An exposed hydrophobic patch among acidic side chains poses a double problem for a binder: burying nonpolar surface is favorable, but stripping water from the neighboring charges is costly. The response regulatory domain-containing protein from Sphingomonas presents such a site, formed by a helix with adjoining strands and loops.

The target sequence is: MCHVLVIEDDFLIADHIIQLIETAGATSFAQAGSQDEAIAEARLRPPAFIMSDVTLSAGTGPHAVRAIIAEQGAMPVIFVTGTPGACHPCHAPMVILEKPINERLLIDTFRRLAPH

The starting design, a minibinder of 91 residues, is: MVLYIVYIDKDSGDKIEIAVRLEGNRLRILRRERSKTGTTYPSVIVPVNEEELLKKSNEELLKIYLEILKEKGLIPSPEQISGMEARFVNL

In silico complex, binder last:
């Protein structure tokens, strides 16, 4: 069982990520389009895994992730971004993958990091 | 190829987004209400005949997909909808 929070303000990009992680073994998901939505959603249904963009129209992915982890403890995080150099704070064991999405790389990375 | 739909629910004023993706013999449907905070919308899976759908024009597919969405309760009756836009996109 792997509930994934997808933090991405572009609905079509979020749909693409969801399709890939479901193929890779995610069993349920939620999506949020802003920093505040992500934090609220994580409180409502705690994720086991976070997939996040770095820049959002309102807030940032890294700040959302930091807040969620501070409240709920460490979990696997993959950032999927067109601006990898702007990913702060984004440190090991978190993984950064670049846009455009490399489907095999995303699937393989998710499988490697997903809880057993 | 994905059918992207966006509309406004007249009663709530919520902006609703839907993606319908054909994946073999099934549709994966994702639906989001953008005005709500902290919402969770798992995918809806609908069995279909891929071969029959691949023969259809986009106009025919749109009608089929809208009827499926209505049957699944994912879009309301037309009188509850404002400003609906629908387009096919590649991802």
């Amino acid at each position: 069982m792997c509930h994934v929070l997808v933090i991405e303000d572009d609905f079509l990009i979020a749909d693409h990520i969801i399709q890939l992680i479901e193929t890779a073994g995610a069993t349920s998901f939620a999506q949020a389009g802003s920093q505040d939505e992500a934090i609220a959603e994580a409180r409502l249904r705690p994720p086991a895994f976070i997939m996040s963009d770095v820049t959002l129209s309102a807030g940032t992915g890294p700040h959302a992730v930091r807040a969620i982890i501070a409240e709920q403890g460490a979990m696997p995080v993959i950032f999927v971004t067109g601006t990898p150099g702007a990913c702060h704070p984004c440190h090991a064991p978190m993984v950064i993958l670049e846009k455009p999405i490399n489907e095999r790389l995303l699937i393989d990375t998710f499988r490697r990091l997903a809880p057993h | 190829m994905v059918l992207y739909i966006v509309y406004i629910d007249k009663d709530s004023g919520d902006k609703i987004e839907i993606a319908v993706r054909l994946e073999g013999n099934r549709l994966r449907i994702l639906r989001r209400e953008r005005s709500k905070t902290g919402t969770t919308y798992p995918s809806v899976i609908v069995p279909v005949n891929e071969e029959e759908l691949l023969k259809k024009s986009n106009e025919e597919l749109l009608k089929i997909y809208l009827e499926i969405l209505k049957e699944k309760g994912l879009i309301p009756s037309p009188e509850q909808i404002s400003g609906m836009e629908a387009r096919f996109v590649n991802l």

All structures and binding outcomes here are computed, not measured. Each trial makes one or more swaps in the reference, the best design so far, and is judged against it.

At the start, the binder lays its strands across the target helix. Binder residues Tyr4, Glu17, Ala19, Leu30 and Arg32 surround target Phe11, while binder Tyr4, Val89 and Leu91 cover target Leu12. Farther along, binder Arg21 and Arg28 form salt bridges with target Asp15 and Glu22, respectively.

In the first trial's prediction, E17M appears to compromise binding. Glu17, on the binder's second strand, rests against target Phe11. Methionine would ordinarily suit an aromatic neighbor, but this variant cannot be placed reliably on the target, so the structural cause stays open. Glu17 is retained.

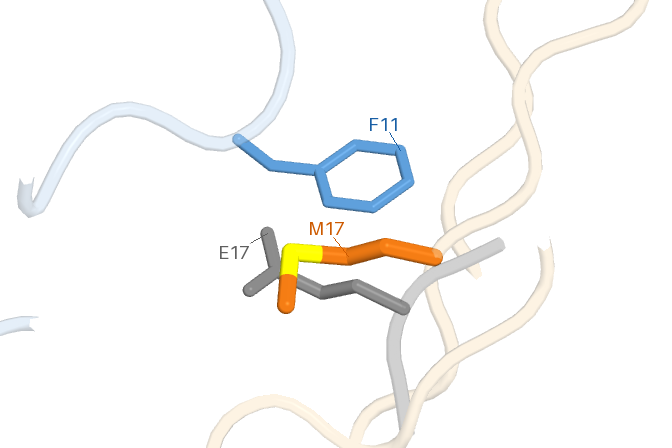
E17M is shown beside target Phe11, with the old side chain in gray, the new one in orange and the target in blue. Here and below, any dashes link polar atoms that lie close in one sampled model; some don't hold up in repeat predictions, and the text doesn't count them.

Taken as a pair, E17D and A19E appear to disfavor predicted binding strongly. Binder Ala19 lies against target Phe11 and Asp15, so a glutamate there could bring both bulk and negative charge up to a target acid, while the shorter Asp17 might reach Phe11 less well. These are inferences from the reference, since the variant has no dependable binding geometry. Neither swap is kept.

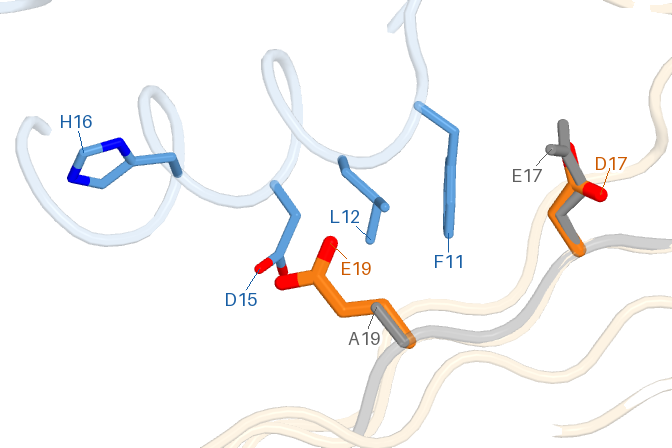
A19E and E17D, laid onto the earlier design's pose, are shown with target Phe11, Leu12, Asp15 and His16.

The computed outcome of L91Q is no real change in binding. At the binder's C terminus, leucine leans on target Leu12, whereas glutamine hydrogen-bonds to that residue's backbone and lies against target His16. A nonpolar contact seems to be traded for interactions of similar worth, and the starting design remains the reference.

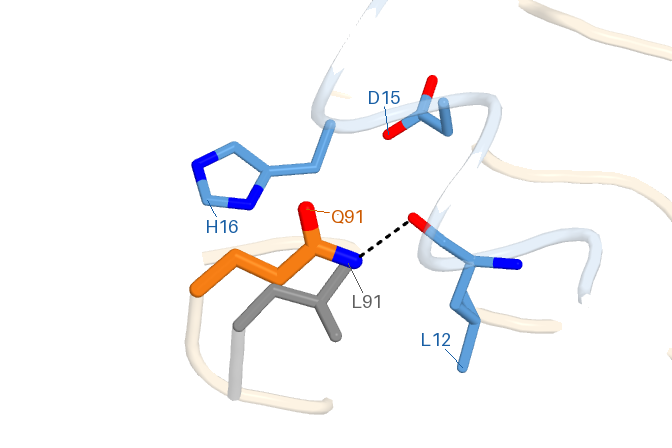
L91Q is shown with target Leu12, Asp15 and His16.

The modelled interface after D14N is plausibly far more stable. Neither aspartate nor asparagine at this second-strand position makes a lasting contact with the target, yet the binder shifts its seating. Its Arg28 gains a salt bridge to target Asp15, its Arg32 a hydrogen bond to the backbone of target Asp9, and its Thr39 a hydrogen bond to target Glu37. Removing a negative charge may ease the approach to an acidic surface, though any such effect is indirect. This variant becomes the reference.

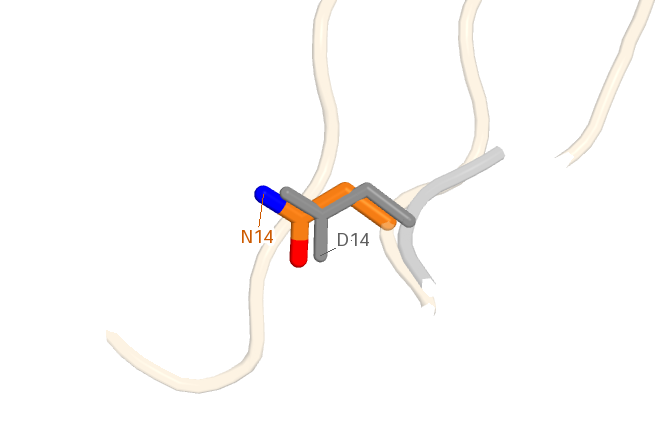
D14N is shown with the old binder laid onto the new pose and no target residue near enough to draw.

A19V may render the binder far less potent than the reference in predicted binding. Valine touches target Phe11 and Asp15 as alanine does, but binder Tyr4 loses Phe11 and binder Arg26 loses its salt bridge to target Glu22. A new hydrogen bond from binder Arg32 to target Gln31 and the separation of binder Glu23 from target Glu22 evidently do not compensate. The branched side chain probably takes up too much room between strand and helix, and alanine stays.

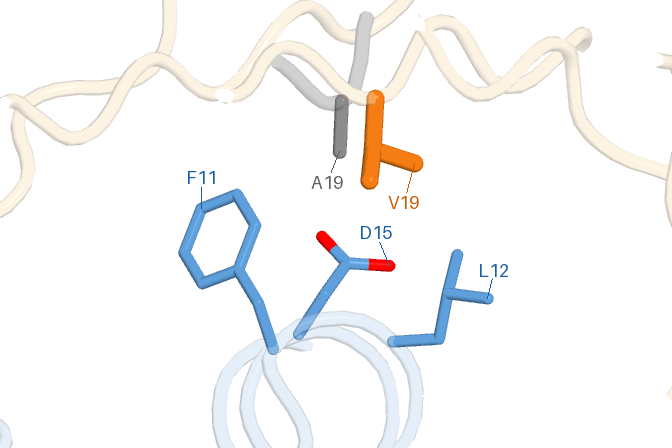
A19V is shown with target Phe11, Leu12 and Asp15.

Under L91Q, now tried alongside Asn14, the interface is expected to become weaker. In this reference, binder Leu91 already touches target His16. Glutamine keeps that contact and again bonds to the backbone of target Leu12. Elsewhere, binder Leu30 and Arg32 gain contacts, but binder Thr39 lets go of target Glu37, and binder Tyr41 of target Gln31 and Gly33. These distant losses may outweigh the local gain, and the swap is set aside.

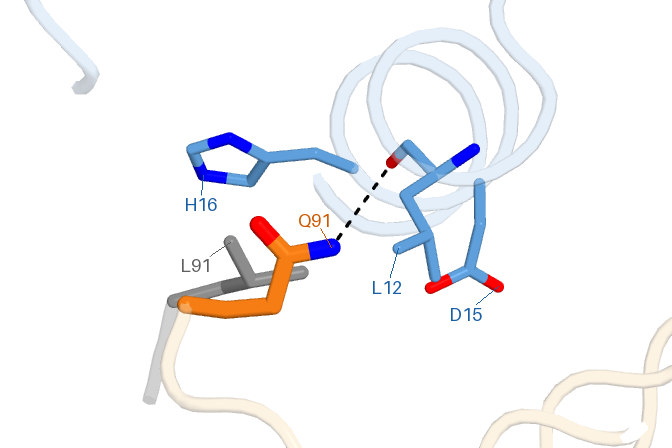
L91Q is shown near target Leu12, Asp15 and His16.

By the calculation, R87F with L91G appears to compromise binding severely. In the reference, Arg87 on the binder's sixth strand grazes target Leu12, and binder Leu91 covers target His16. Glycine removes that cover, and phenylalanine removes a positive charge from a binder facing an acidic site. Either could matter, but no trustworthy complex emerges to distinguish them. The reference stands.

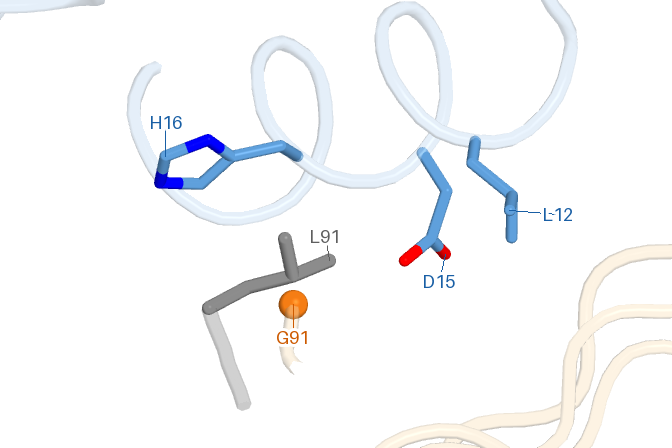
L91G is shown with target Leu12, Asp15 and His16.

Taken on its own, E23I appears to favor binding in the model. Glu23, on the binder's second strand, holds its carboxylate close to that of target Glu22, whereas isoleucine is uncharged and only brushes that residue. Binder Arg28 now settles against Glu22, although the salt bridge from binder Arg26 is lost. With so little contact from the isoleucine, relief of repulsion is the likelier explanation. E23I joins D14N in the reference.

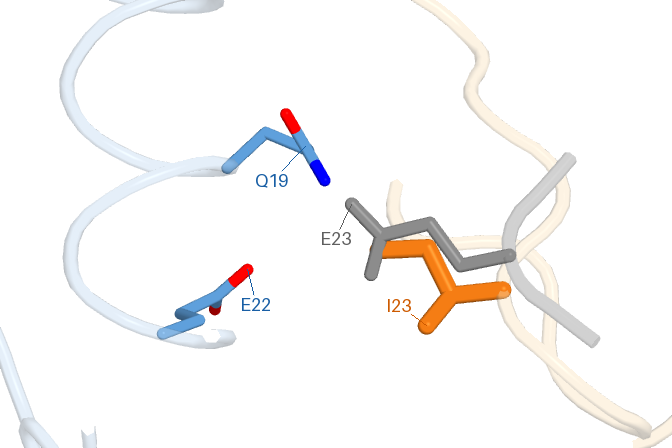
E23I is shown with target Gln19 and Glu22.

The predicted outcome of R32K with L91V is essentially unchanged binding. Arg32, on the binder's third strand, lies on target Phe11 and engages both the backbone and the carboxylate of target Asp9. Lysine keeps only the Phe11 contact, and binder Arg34 also loses its bridge to Asp9. Valine merely skims target Asp15 and His16, where leucine covers Leu12 and His16. Binder Arg28 gains a hydrogen bond to the Asp15 backbone, but the contacts do not readily explain why the losses cost so little. The pair is not adopted.

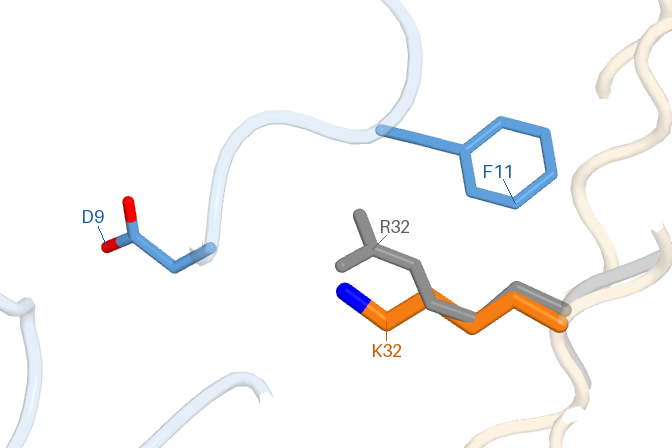
R32K is shown with target Asp9 and Phe11.

After S43M and L91Q together, the computed interface is plausibly more stable. Ser43, on the binder's fifth strand, scarcely reaches target Phe29, while the longer, nonpolar methionine rests against it. Binder Gln91 again bonds to the target Leu12 backbone and touches His16, and binder Arg21 adds close contact with target Asp15. The earlier L91Q trials make methionine a tempting explanation, but neither swap is tested alone on this reference, so the credit belongs to the pair. Both are carried forward.

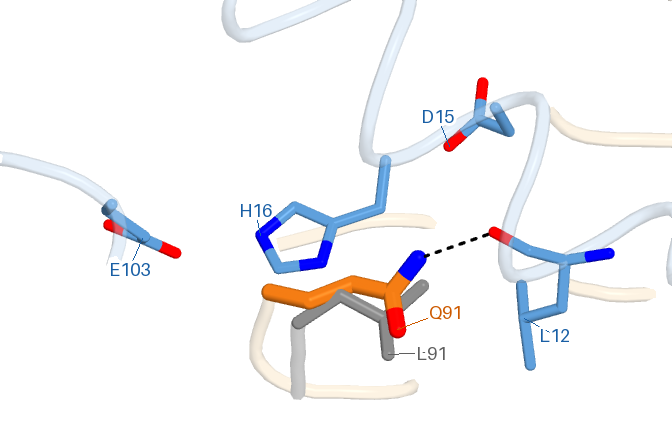
L91Q is shown with target Leu12, Asp15, His16 and Glu103.

S12T may leave the binder about as potent as the reference in modelled binding. Neither serine nor threonine at this binder loop position stays in touch with the target, so the extra methyl group presumably has nothing to act on. Serine is kept.

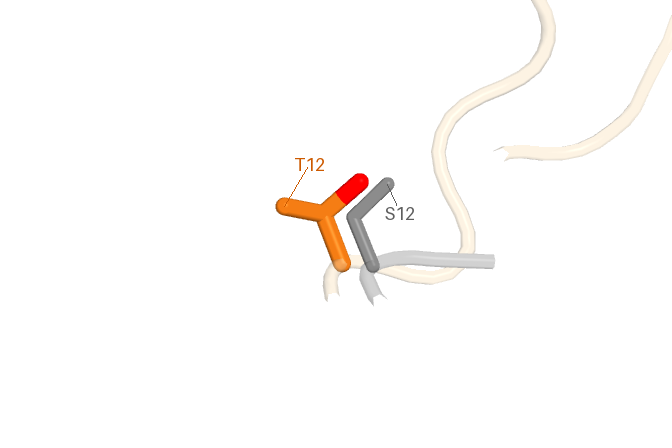
S12T is shown with no target residue close enough to draw.

Under E17I, the interface is predicted to become much weaker. The swap replaces the glutamate lying against target Phe11, and the variant finds no convincing placement. Isoleucine suits strands and is strongly hydrophobic, so this result, like that for methionine, suggests that nonpolar character is not enough here. The reference is unchanged.

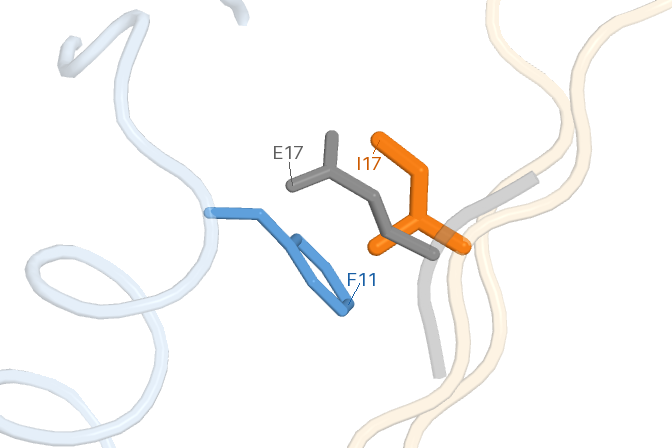
E17I is shown beside target Phe11.

According to the prediction, L30I with R32L appears to compromise binding heavily. On the binder's third strand, Leu30 spans target Phe11, Asp15 and Phe29, whereas isoleucine meets Phe11 and Ile18. Binder Leu32 still touches Phe11 but cannot make arginine's polar bonds to target Asp9, and binder Arg34 moves its salt bridge from Asp9 to target Glu37. The Lys32 variant tolerates the loss of these Asp9 bonds, so the altered fit at position 30 or the missing charge at 32 may matter more. Both swaps are dropped.

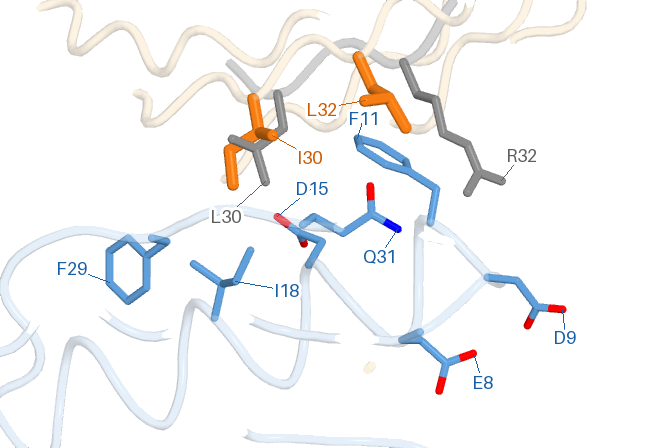
L30I and R32L are shown with target residues including Asp9, Phe11, Asp15, Ile18 and Phe29.

Considered alone, E17Y appears to disfavor computed binding strongly. Tyrosine keeps glutamate's contact with target Phe11, but packing is lost between binder Arg21 and target Asp15, binder Arg28 and target Glu22, and binder Leu30 and target Phe29. The ring may be accommodated only at the expense of the wider fit. Glutamate stays.

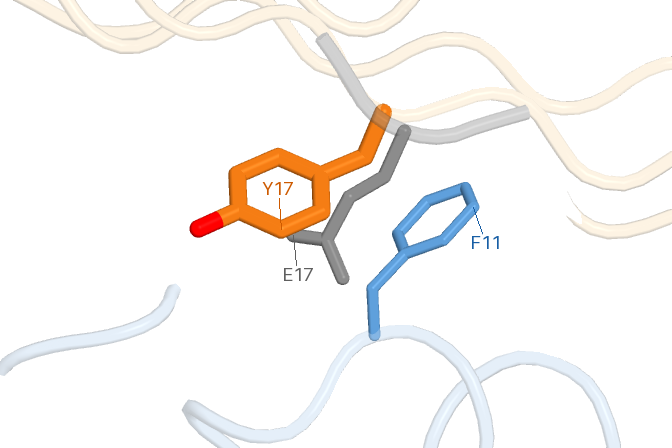
E17Y is shown beside target Phe11.

The expected outcome of R28V is a large loss of binding. From the binder's third strand, Arg28 bridges target Asp15 and Glu22, which lie two helical turns apart. Valine has neither the reach nor the charge to do so, a likely reason why the variant's position on the target becomes uncertain. Arginine is retained.

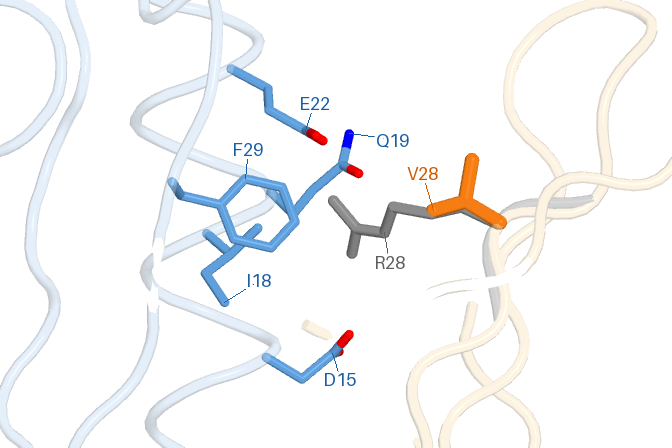
R28V, laid onto the earlier design's pose, is shown with target Asp15, Ile18, Gln19, Glu22 and Phe29.

The predicted interface after E17P and T39I is plausibly far less stable. Proline, like glutamate, touches target Phe11, but it lacks the backbone NH used in strand pairing and may distort the sheet. Nearby binder Ala19 loses both Phe11 and Asp15 of the target. On the binder's fourth strand, isoleucine gives up threonine's hydrogen bond to target Glu37. Scattered new contacts, such as binder Val2 against target Leu12, do not make up the difference. The cost cannot be divided between the swaps, and neither is kept.

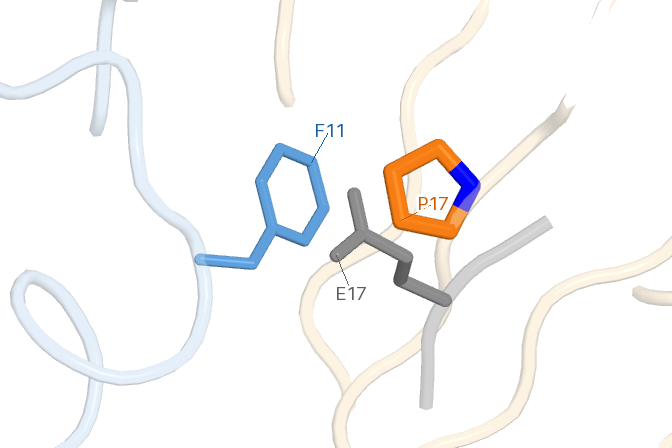
E17P is shown beside target Phe11.

Y4I with R34I may render the binder less potent than the reference in computed binding. Tyr4, on the binder's first strand, covers target Phe11 and Leu12, while the smaller isoleucine reaches only Leu12. On the third strand, binder Ile34 forfeits arginine's salt bridge to target Asp9. Either loss could account for the decline, despite a new hydrogen bond from binder Arg32 to the backbone of target Glu8. The reference stands.

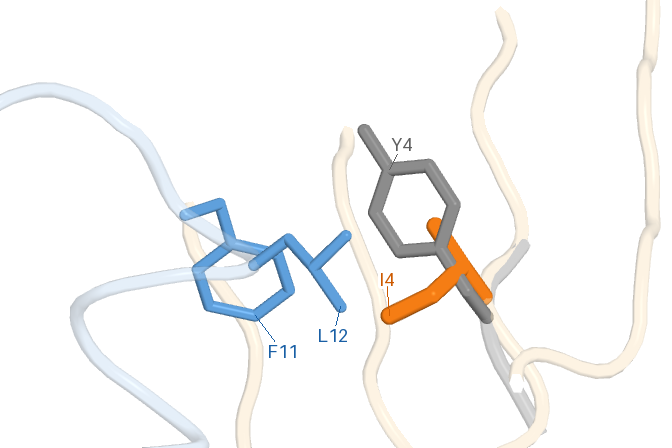
Y4I is shown with target Phe11 and Leu12.

The highest-ranked design of the series carries D14N, E23I, S43M and L91Q. It is predicted to bind far better than the start, and its interface is modelled with confidence.

Its sequence is: MVLYIVYIDKDSGNKIEIAVRLIGNRLRILRRERSKTGTTYPMVIVPVNEEELLKKSNEELLKIYLEILKEKGLIPSPEQISGMEARFVNQ

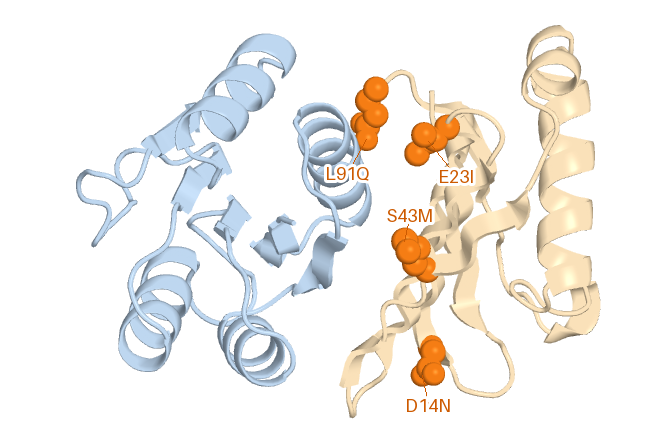
The whole final complex is shown with the target in pale blue, the binder in pale orange and the side chains that differ from the start as orange spheres.

For this target, the predictions favor a close fit around Phe11 and Leu12, supplied by the binder's aromatic Tyr4, small Ala19 and nonpolar Leu30, together with Glu17, which outranks every replacement tried for reasons the contacts leave unclear. Around that center they favor long, positive side chains: binder Arg21 and Arg28 toward target Asp15, with Arg28 also reaching Glu22, and, on less decisive evidence, binder Arg32 and Arg34 toward target Asp9. At the margins, binder Thr39 and Tyr41 offer hydrogen bonds to target Glu37. Binder Met43 against target Phe29 and binder Gln91 at the target Leu12 backbone are supported as a pair.

The predictions also prefer uncharged residues to acids at binder positions 14 and 23, even though the former makes no lasting contact. They argue against enlarging binder Ala19, giving up Arg28, or replacing Glu17 with a hydrophobic residue merely because it lies beside an aromatic ring.